# Mutating a nanobody against a bacterial recombinase domain

The target, from a bacterial resolvase/invertase-type recombinase catalytic domain-containing protein: MKGQNIGYIRVSTVEQKPDRQLDGISLDKVFIDKVSGKDTNRPELSSMMQFVREGDTIFVHSLDRLARNLDDLRQIVQKLTSQKIRIQFVKES

The starting nanobody: QVQLVETGGGLVQPGGSLRLSCTASGFIYFNIIMTWYRQAPGKQRELVAVIVLFDGSTNYTDSVRGRFTISRDNTKNMVYLQMNSLKPEDTAVYYCNVLTGDSWGQGTQVTVSS

Computed backbone of the complex, before any changes:
């Protein structure tokens, strides 16, 4: 496998300290969205979707960090998997 | 080559409960997101619940949150949907699948009627 390891992080402006969502993972590039209140804009997710290529793996902490709802999740995952981009959730149970 | 078999449907009264089971085999990849969908007569198939098999993380559509629970038993290749406080609006054929799958099983009919 020759693809890059890409991180996507979404954090809330109300969080007390920086989220450690992807600690311990060796990543080639990280995209970070900062969400506040009613702002649904995710420019870094959009940038990541344009950046990634076939063979890349996207690391994200959990479902709620990737997508706002089930429709959103399906659309994101379907687009990425159609491009042969892998998605890895890393949340410990 | 994923094979999906849904069971556990039936006729129940409003407020009742059912537990659906999905036997899923033929997966090649780790870190699969499994789903339950449902389709009411004359309506499009809708996503109801998801579970990440690796870590057990779940999410639900708003209309079932708090009433339905998706779970898995990786040792038996089983995914379940526990449906409580059933309403007539939950009447549908229920299907399990991988999140992006386009190959469907027969589904299992759930009918909620007094």
């Amino acid at each position: 496998m020759k693809g890059q390891n890409i991180g996507y992080i979404r954090v809330s402006t109300v969080e007390q300290k920086p989220d450690r969502q992807l600690d311990g993972i060796s990543l080639d590039k990280v995209f970070i969205d900062k969400v506040s209140g009613k702002d649904t804009n995710r420019p870094e997710l959009s940038s990541m979707m344009q950046f990634v290529r076939e063979g890349d793996t996207i690391f994200v902490h959990s479902l709620d960090r990737l997508a706002r709802n089930l429709d959103d999740l399906r659309q994101i995952v379907q687009k990425l998997t159609s491009q042969k981009i892998r998605i890895q959730f890393v949340k410990e149970s | 080559q994923v094979q999906l078999v849904e069971t556990g449907g039936g006729l129940v009264q409003p407020g009742g409960s059912l537990r659906l089971s999905c036997t899923a085999s033929g997966f090649i990849y780790f870190n699969i997101i499994m789903t339950w969908y449902r389709q009411a007569p004359g309506k499009q198939r809708e996503l109801v619940a998801v579970i990440v098999l690796f870590d057990g993380s779940t999410n639900y559509t708003d209309s079932v949150r708090g009433r339905f629970t998706i779970s898995r038993d990786n040792t038996k290749n089983m995914v379940y949907l526990q449906m409580n406080s059933l309403k007539p609006e939950d009447t549908a054929v229920y299907y399990c699948n991988v999140l992006t799958g386009d190959s469907w099983g027969q589904g299992t009919q759930v009918t909620v009627s007094s």

The site combines a helical face of the target (L63, L70, L73, R74, V77, Q78) with the strand carrying F89 and the loop carrying K91. The nanobody covers it with all three CDRs and framework residues Y37 and L47. Numbering is sequential along each chain, with no antibody scheme.

All structures and binding outcomes here are computer predictions, not measurements. Each step mutates the parent, the best nanobody so far.

## Step 1

What does F54Y+T58I, in CDR2, do? It is predicted to weaken binding, and the parent stays.

In the parent, F54 only grazes target F89 and K91, and T58 grazes target L63. The variant cannot be placed reliably, so contacts do not explain the result.

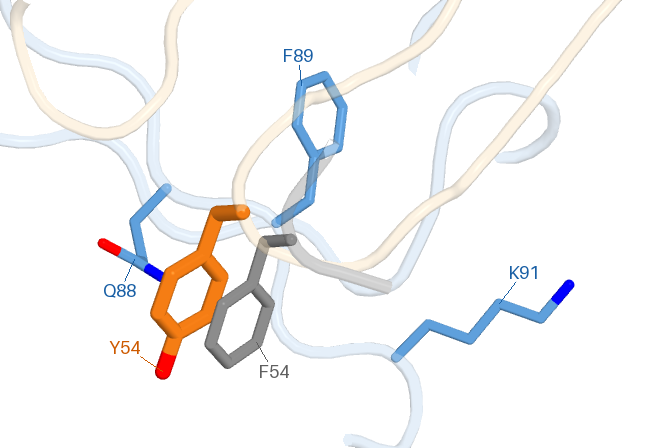
F54Y near target Q88, F89 and K91, with the old side chain gray, the new one orange and target residues blue. Each close-up shows one of several predicted models, with close polar atoms joined by dashes; the text counts only contacts that most of the models share.

## Step 2

How does V50L+F54D, also in CDR2, fare? Computed binding goes down, so both mutations are dropped.

V50 rests on target L70, where a longer leucine might crowd the fit, while aspartate replaces a ring with a charge. With the variant's position uncertain, neither can be blamed.

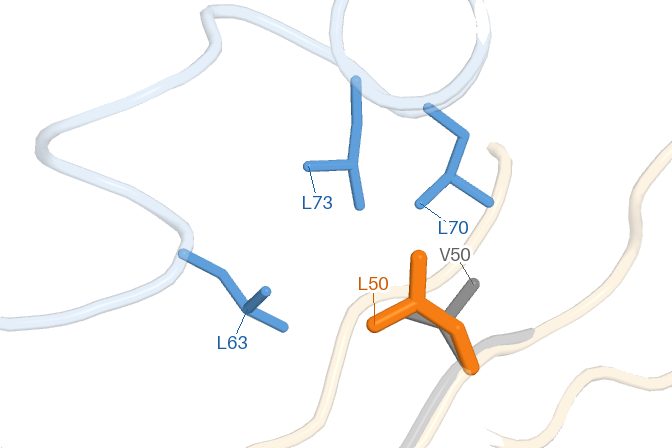
V50L, overlaid on the parent's pose, with target L63, L70 and L73.

## Step 3

What follows from V52A+T100G, in CDR2 and CDR3? Predicted binding is weaker, and the parent is kept.

V52 lies against target L63 and F89, and T100 against target V77 and Q78. Trimming both plausibly removes useful packing, though no dependable pose confirms this.

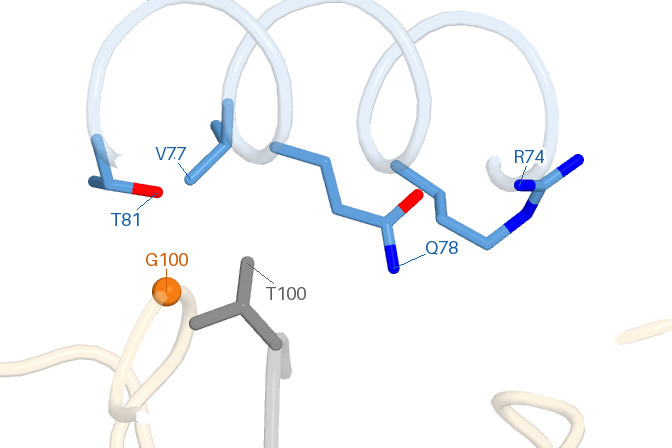
T100G with target R74, V77, Q78 and T81.

## Step 4

What about S57R+L99K, in CDR2 and CDR3? The variant is predicted to bind worse and is set aside.

S57 contacts target L63. L99 nestles among target L73, R74 and V77, and its backbone hydrogen-bonds to R74. Lysine would bring positive charge to a largely nonpolar patch beside an arginine, a possible cause, but the new arrangement is unresolved.

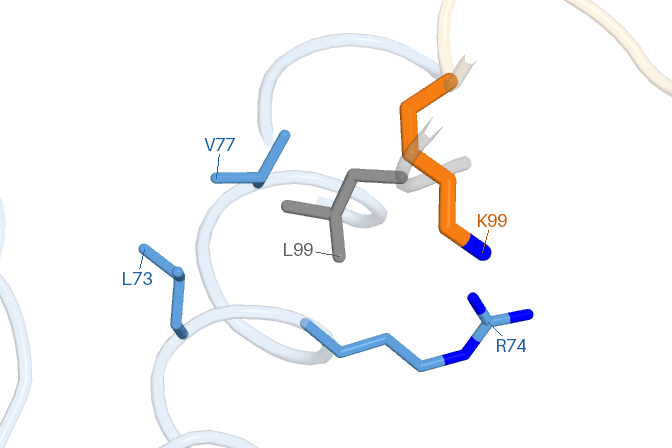
L99K, overlaid on the parent's pose, with target L73, R74 and V77.

## Step 5

How does I33Y+F54D, in CDR1 and CDR2, compare? It is predicted to weaken binding, leaving the parent unchanged.

I33 leans on target F89, and tyrosine may be too bulky there. However, F54D also appeared in step 2, and no trustworthy pose separates their effects.

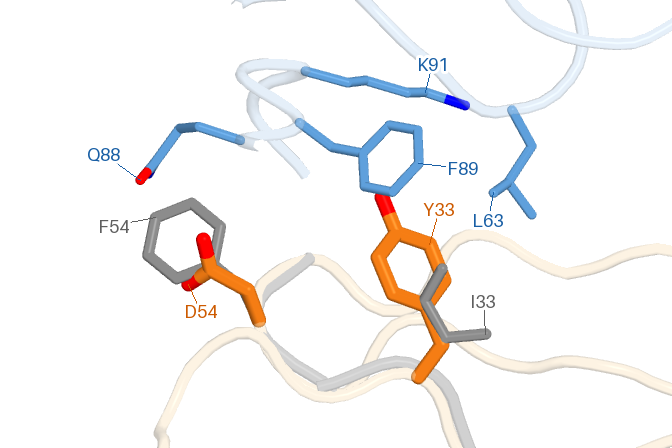
I33Y+F54D, overlaid on the parent's pose, with target L63, Q88, F89 and K91.

## Step 6

What happens with V50Y+L99W, in CDR2 and CDR3? Computed binding goes down, and neither mutation is kept.

Both original residues meet the target's helical face, V50 at L70 and L99 around L73 and V77. Large rings might hold the surfaces apart, although the variant's placement is too uncertain to tell.

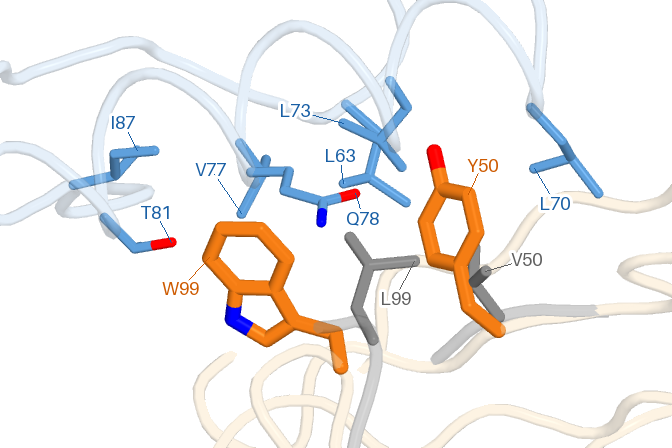
V50Y+L99W, overlaid on the parent's pose, with target L63, L70, L73 and V77.

## Step 7

What does N31A+D55N, in CDR1 and CDR2, bring? Predicted binding is weaker, so the parent remains.

N31 brushes target I87, Q88 and F89, while D55 lies against target K91. The mutations remove an amide and a negative charge, but without a credible pose the cause stays open.

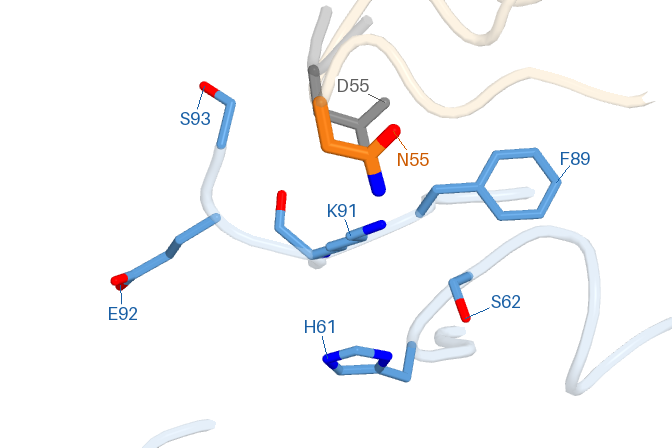
D55N, overlaid on the parent's pose, with target F89, K91, E92 and S93.

## Step 8

How does I33L+F54E, in CDR1 and CDR2, fare? It is predicted to strengthen binding and becomes the parent.

Where I33 met target F89, L33 reaches target L73 and V77. E54 gives up phenylalanine's faint contacts. Nanobody F30 now rests on target K84, and N31 hydrogen-bonds to target T81 and the I85 backbone, while D55 stops packing against target K91. Leucine's different branching may seat CDR1 better, but neither mutation is tested alone.

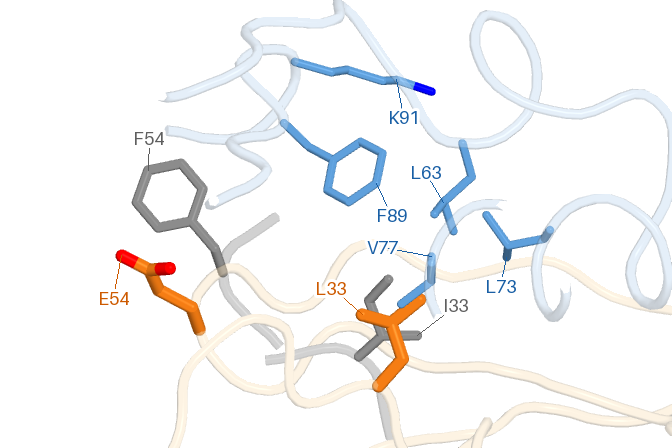
I33L+F54E with target L63, L73, V77, F89 and K91.

## Step 9

What follows from D55N+D102N, in CDR2 and CDR3? Computed binding goes up, and both mutations are carried forward.

D55 only skims target F89 and E92. N55 hydrogen-bonds to the backbone of target F89 and K91, and its own backbone bonds to target S93. Position 102 stays clear of the target. L33 picks up target F89, while the F30 and N31 contacts gained in step 8 disappear.

Unlike aspartate, asparagine can donate hydrogen bonds to backbone carbonyls, which may suit this strand and loop. Yet D55N was also in step 7, so any benefit seems to depend on the surrounding sequence.

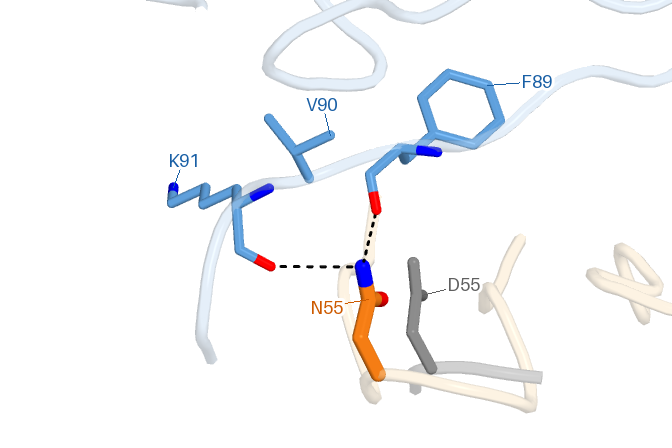
D55N with target F89, V90 and K91.

## Step 10

What does I32E+S57D, in CDR1 and CDR2, do? Predicted binding is much stronger, making this the new parent.

S57 lightly touches target L63, K91 and S93. D57 packs against L63 and K91, hydrogen-bonds to the L63 backbone and forms a salt bridge with K91. Nanobody N31 loses a hydrogen bond to the target's I87 backbone.

A short acidic side chain apparently serves both the backbone and the lysine. Position 32 makes no lasting contact before or after, though an indirect contribution remains possible.

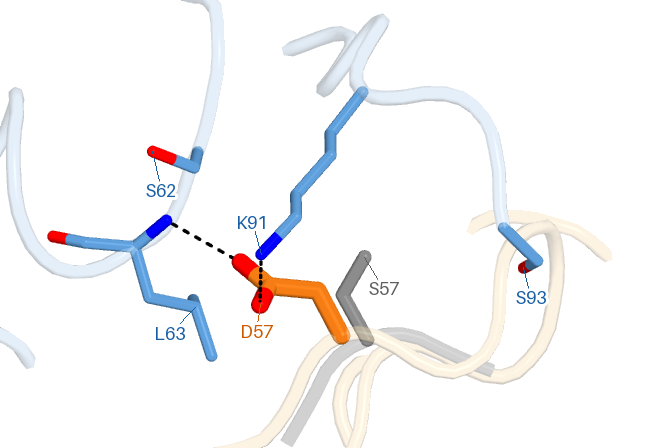
S57D with target S62, L63, K91 and S93.

## Step 11

How does L33G+L99I, in CDR1 and CDR3, compare? It is predicted to bind far worse, and the parent stands.

Glycine forfeits L33's contact with target F89. I99 still meets target L73, R74 and V77 but lacks the backbone hydrogen bond to R74, which nanobody L47 also stops packing against. New contacts, from N31 to the target's I87 backbone and from T100 to target T81, evidently do not compensate. The lost side chain, the lost bond or both could be responsible.

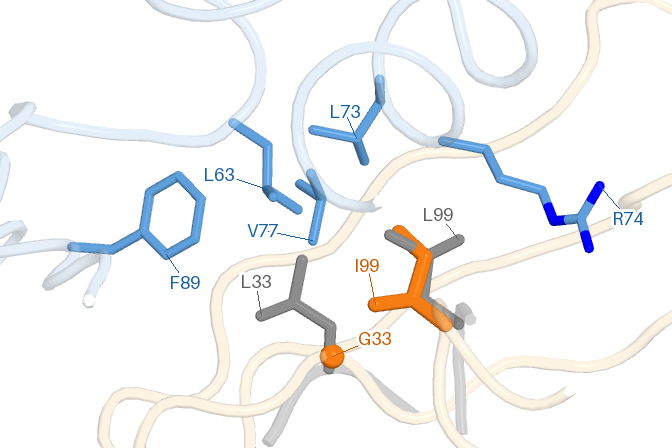
L33G+L99I with target L63, L73, R74, V77 and F89.

## Step 12

What happens with N31W+D57S, in CDR1 and CDR2? Computed binding goes down sharply, so the parent is retained.

W31, like N31, only grazes target I87, and now R86 too. S57 merely brushes target S62 and L63, without aspartate's hydrogen bond or salt bridge. This mirrors step 10 and points to D57, although tryptophan may carry its own cost.

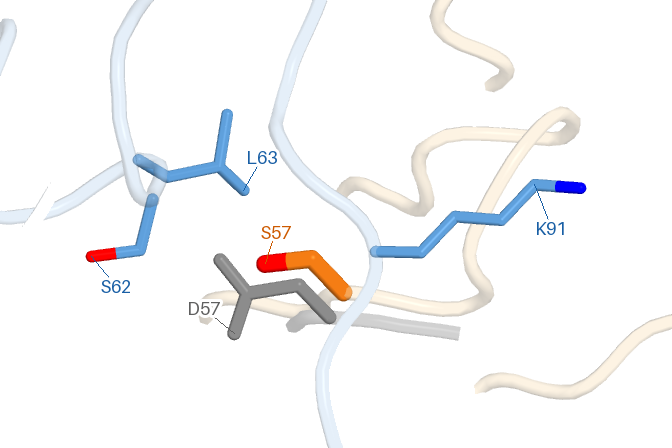
D57S with target S62, L63 and K91.

## Step 13

What about E54S+L99F, in CDR2 and CDR3? Predicted binding is weaker, and the variant is dropped.

Serine loses only E54's slight touch on target Q88. F99 keeps leucine's neighbours, target L73, R74 and V77, but loses the backbone hydrogen bond to R74, as I99 did. Shape at position 99 may therefore help position the backbone.

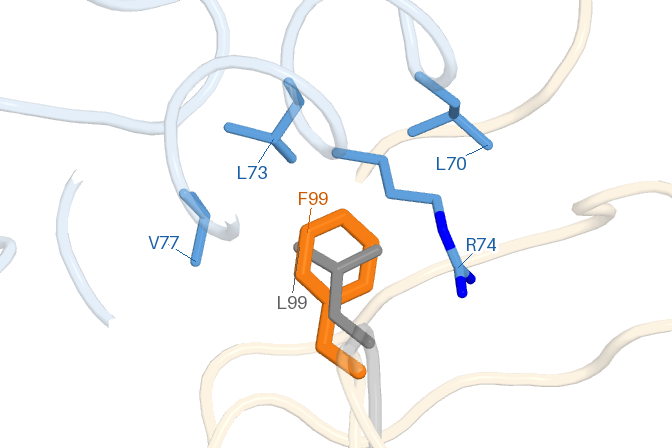
L99F with target L70, L73, R74 and V77.

## Step 14

What does N55R+N59F, in CDR2, bring? Computed binding is about level, so the parent stays.

R55 trades asparagine's hydrogen bonds to the target's F89 and K91 backbone for packing along V90 to E92, a salt bridge with E92 and a backbone bond with S93. F59 spreads beyond target L70 onto L63, D64 and A67 to N69. D57 shifts its packing from target K91 to S62. Gains and losses may cancel: a broader interface need not be a better one.

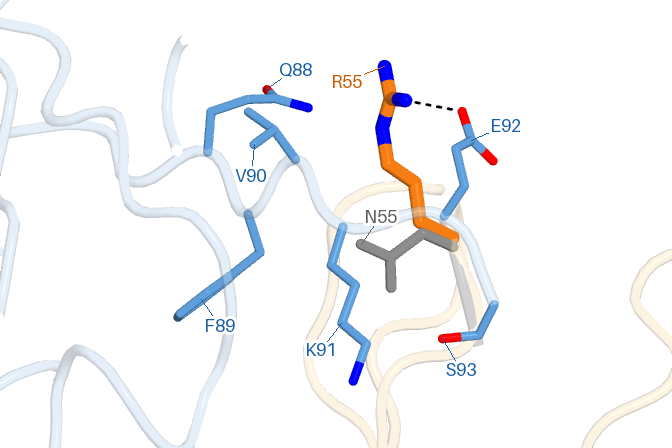
N55R with target F89, V90, K91, E92 and S93.

## Step 15

How does V52A+T100G, in CDR2 and CDR3, fare on the current parent? It is predicted to weaken binding greatly and is discarded.

A52 leaves target L63 and scarcely reaches F89. G100 leaves target V77 and only skims Q78. D57 also stops packing on target K91, suggesting that valine helps support the neighbouring CDR2 contacts.

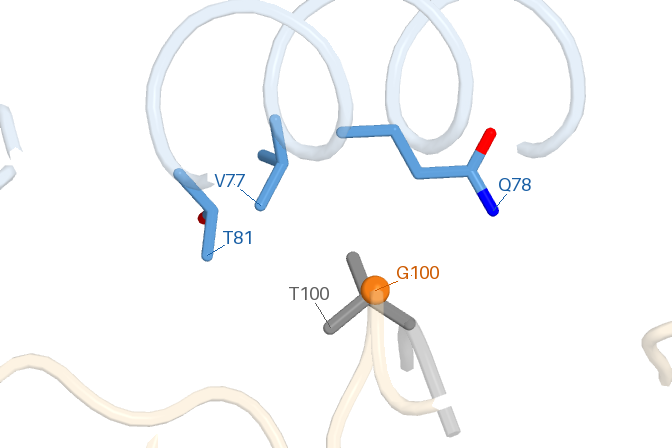
T100G with target V77, Q78 and T81.

## Step 16

What follows from F30R+E54I, in CDR1 and CDR2? Predicted binding hardly changes, and the parent is kept.

Neither residue at position 30 holds onto the target, and position 54 swaps a glancing contact with target Q88 for one with F89. L33 gains target L73, while L47 loses target R74. Both mutated positions seem peripheral in this parent.

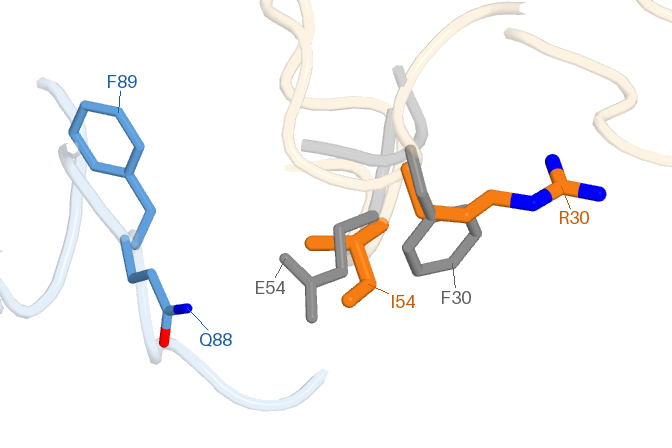
F30R+E54I with target Q88 and F89.

## Step 17

What does E54T+T100G, in CDR2 and CDR3, do? The variant is predicted to bind about as well as the parent, which stays.

T54 grazes target F89 and S93 instead of Q88. G100 again gives up packing on target V77 and Q78, but nanobody F30 now meets target T81 and K84 and makes a backbone hydrogen bond with I87. Since T100G is tolerated here, V52A is the likelier cause in step 15, though the F30 contacts could mask a cost.

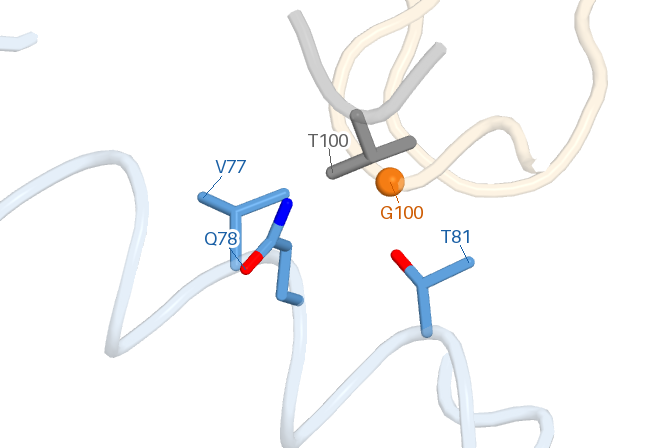
T100G with target V77, Q78 and T81.

## What this target wants

The best design comes from step 10 and carries I32E+I33L+F54E+D55N+S57D+D102N. It is predicted to bind far better than the start, with a confidently modelled interface.

Its sequence: QVQLVETGGGLVQPGGSLRLSCTASGFIYFNELMTWYRQAPGKQRELVAVIVLENGDTNYTDSVRGRFTISRDNTKNMVYLQMNSLKPEDTAVYYCNVLTGNSWGQGTQVTVSS

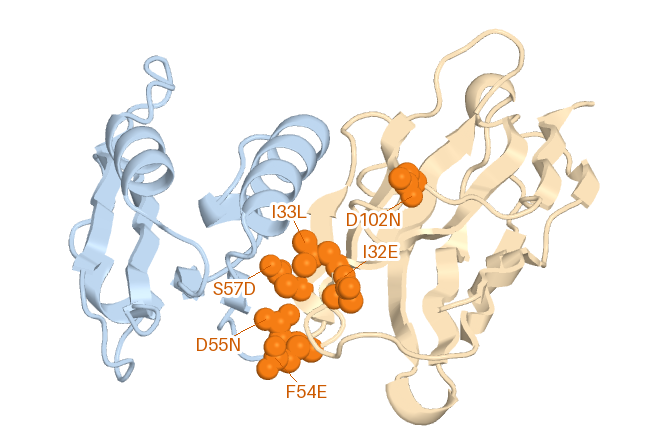
The final complex, with the target pale blue, the nanobody pale orange and side chains that differ from the start as orange spheres.

The predictions favor a core of medium-sized aliphatic side chains: L33 on target F89, V52 between target L63 and F89, V50 on target L70 and L73, and L99 among target L73, R74 and V77, with its backbone bond to R74. Framework Y37 and L47 also engage target R74, though neither is varied.

Beside that core, they favor short polar residues in CDR2: an acid at 57 for target K91 and the L63 backbone, and an amide at 55 for the target's F89 and K91 backbone. Nanobody positions 30, 54, 59 and 100 appear more forgiving, as does arginine at 55.

Because mutations come in pairs, individual preferences remain inferences. The predictions argue against shrinking nanobody positions 33 or 52, enlarging 50, placing tyrosine at 33, replacing L99, or giving up the negative charge at 57.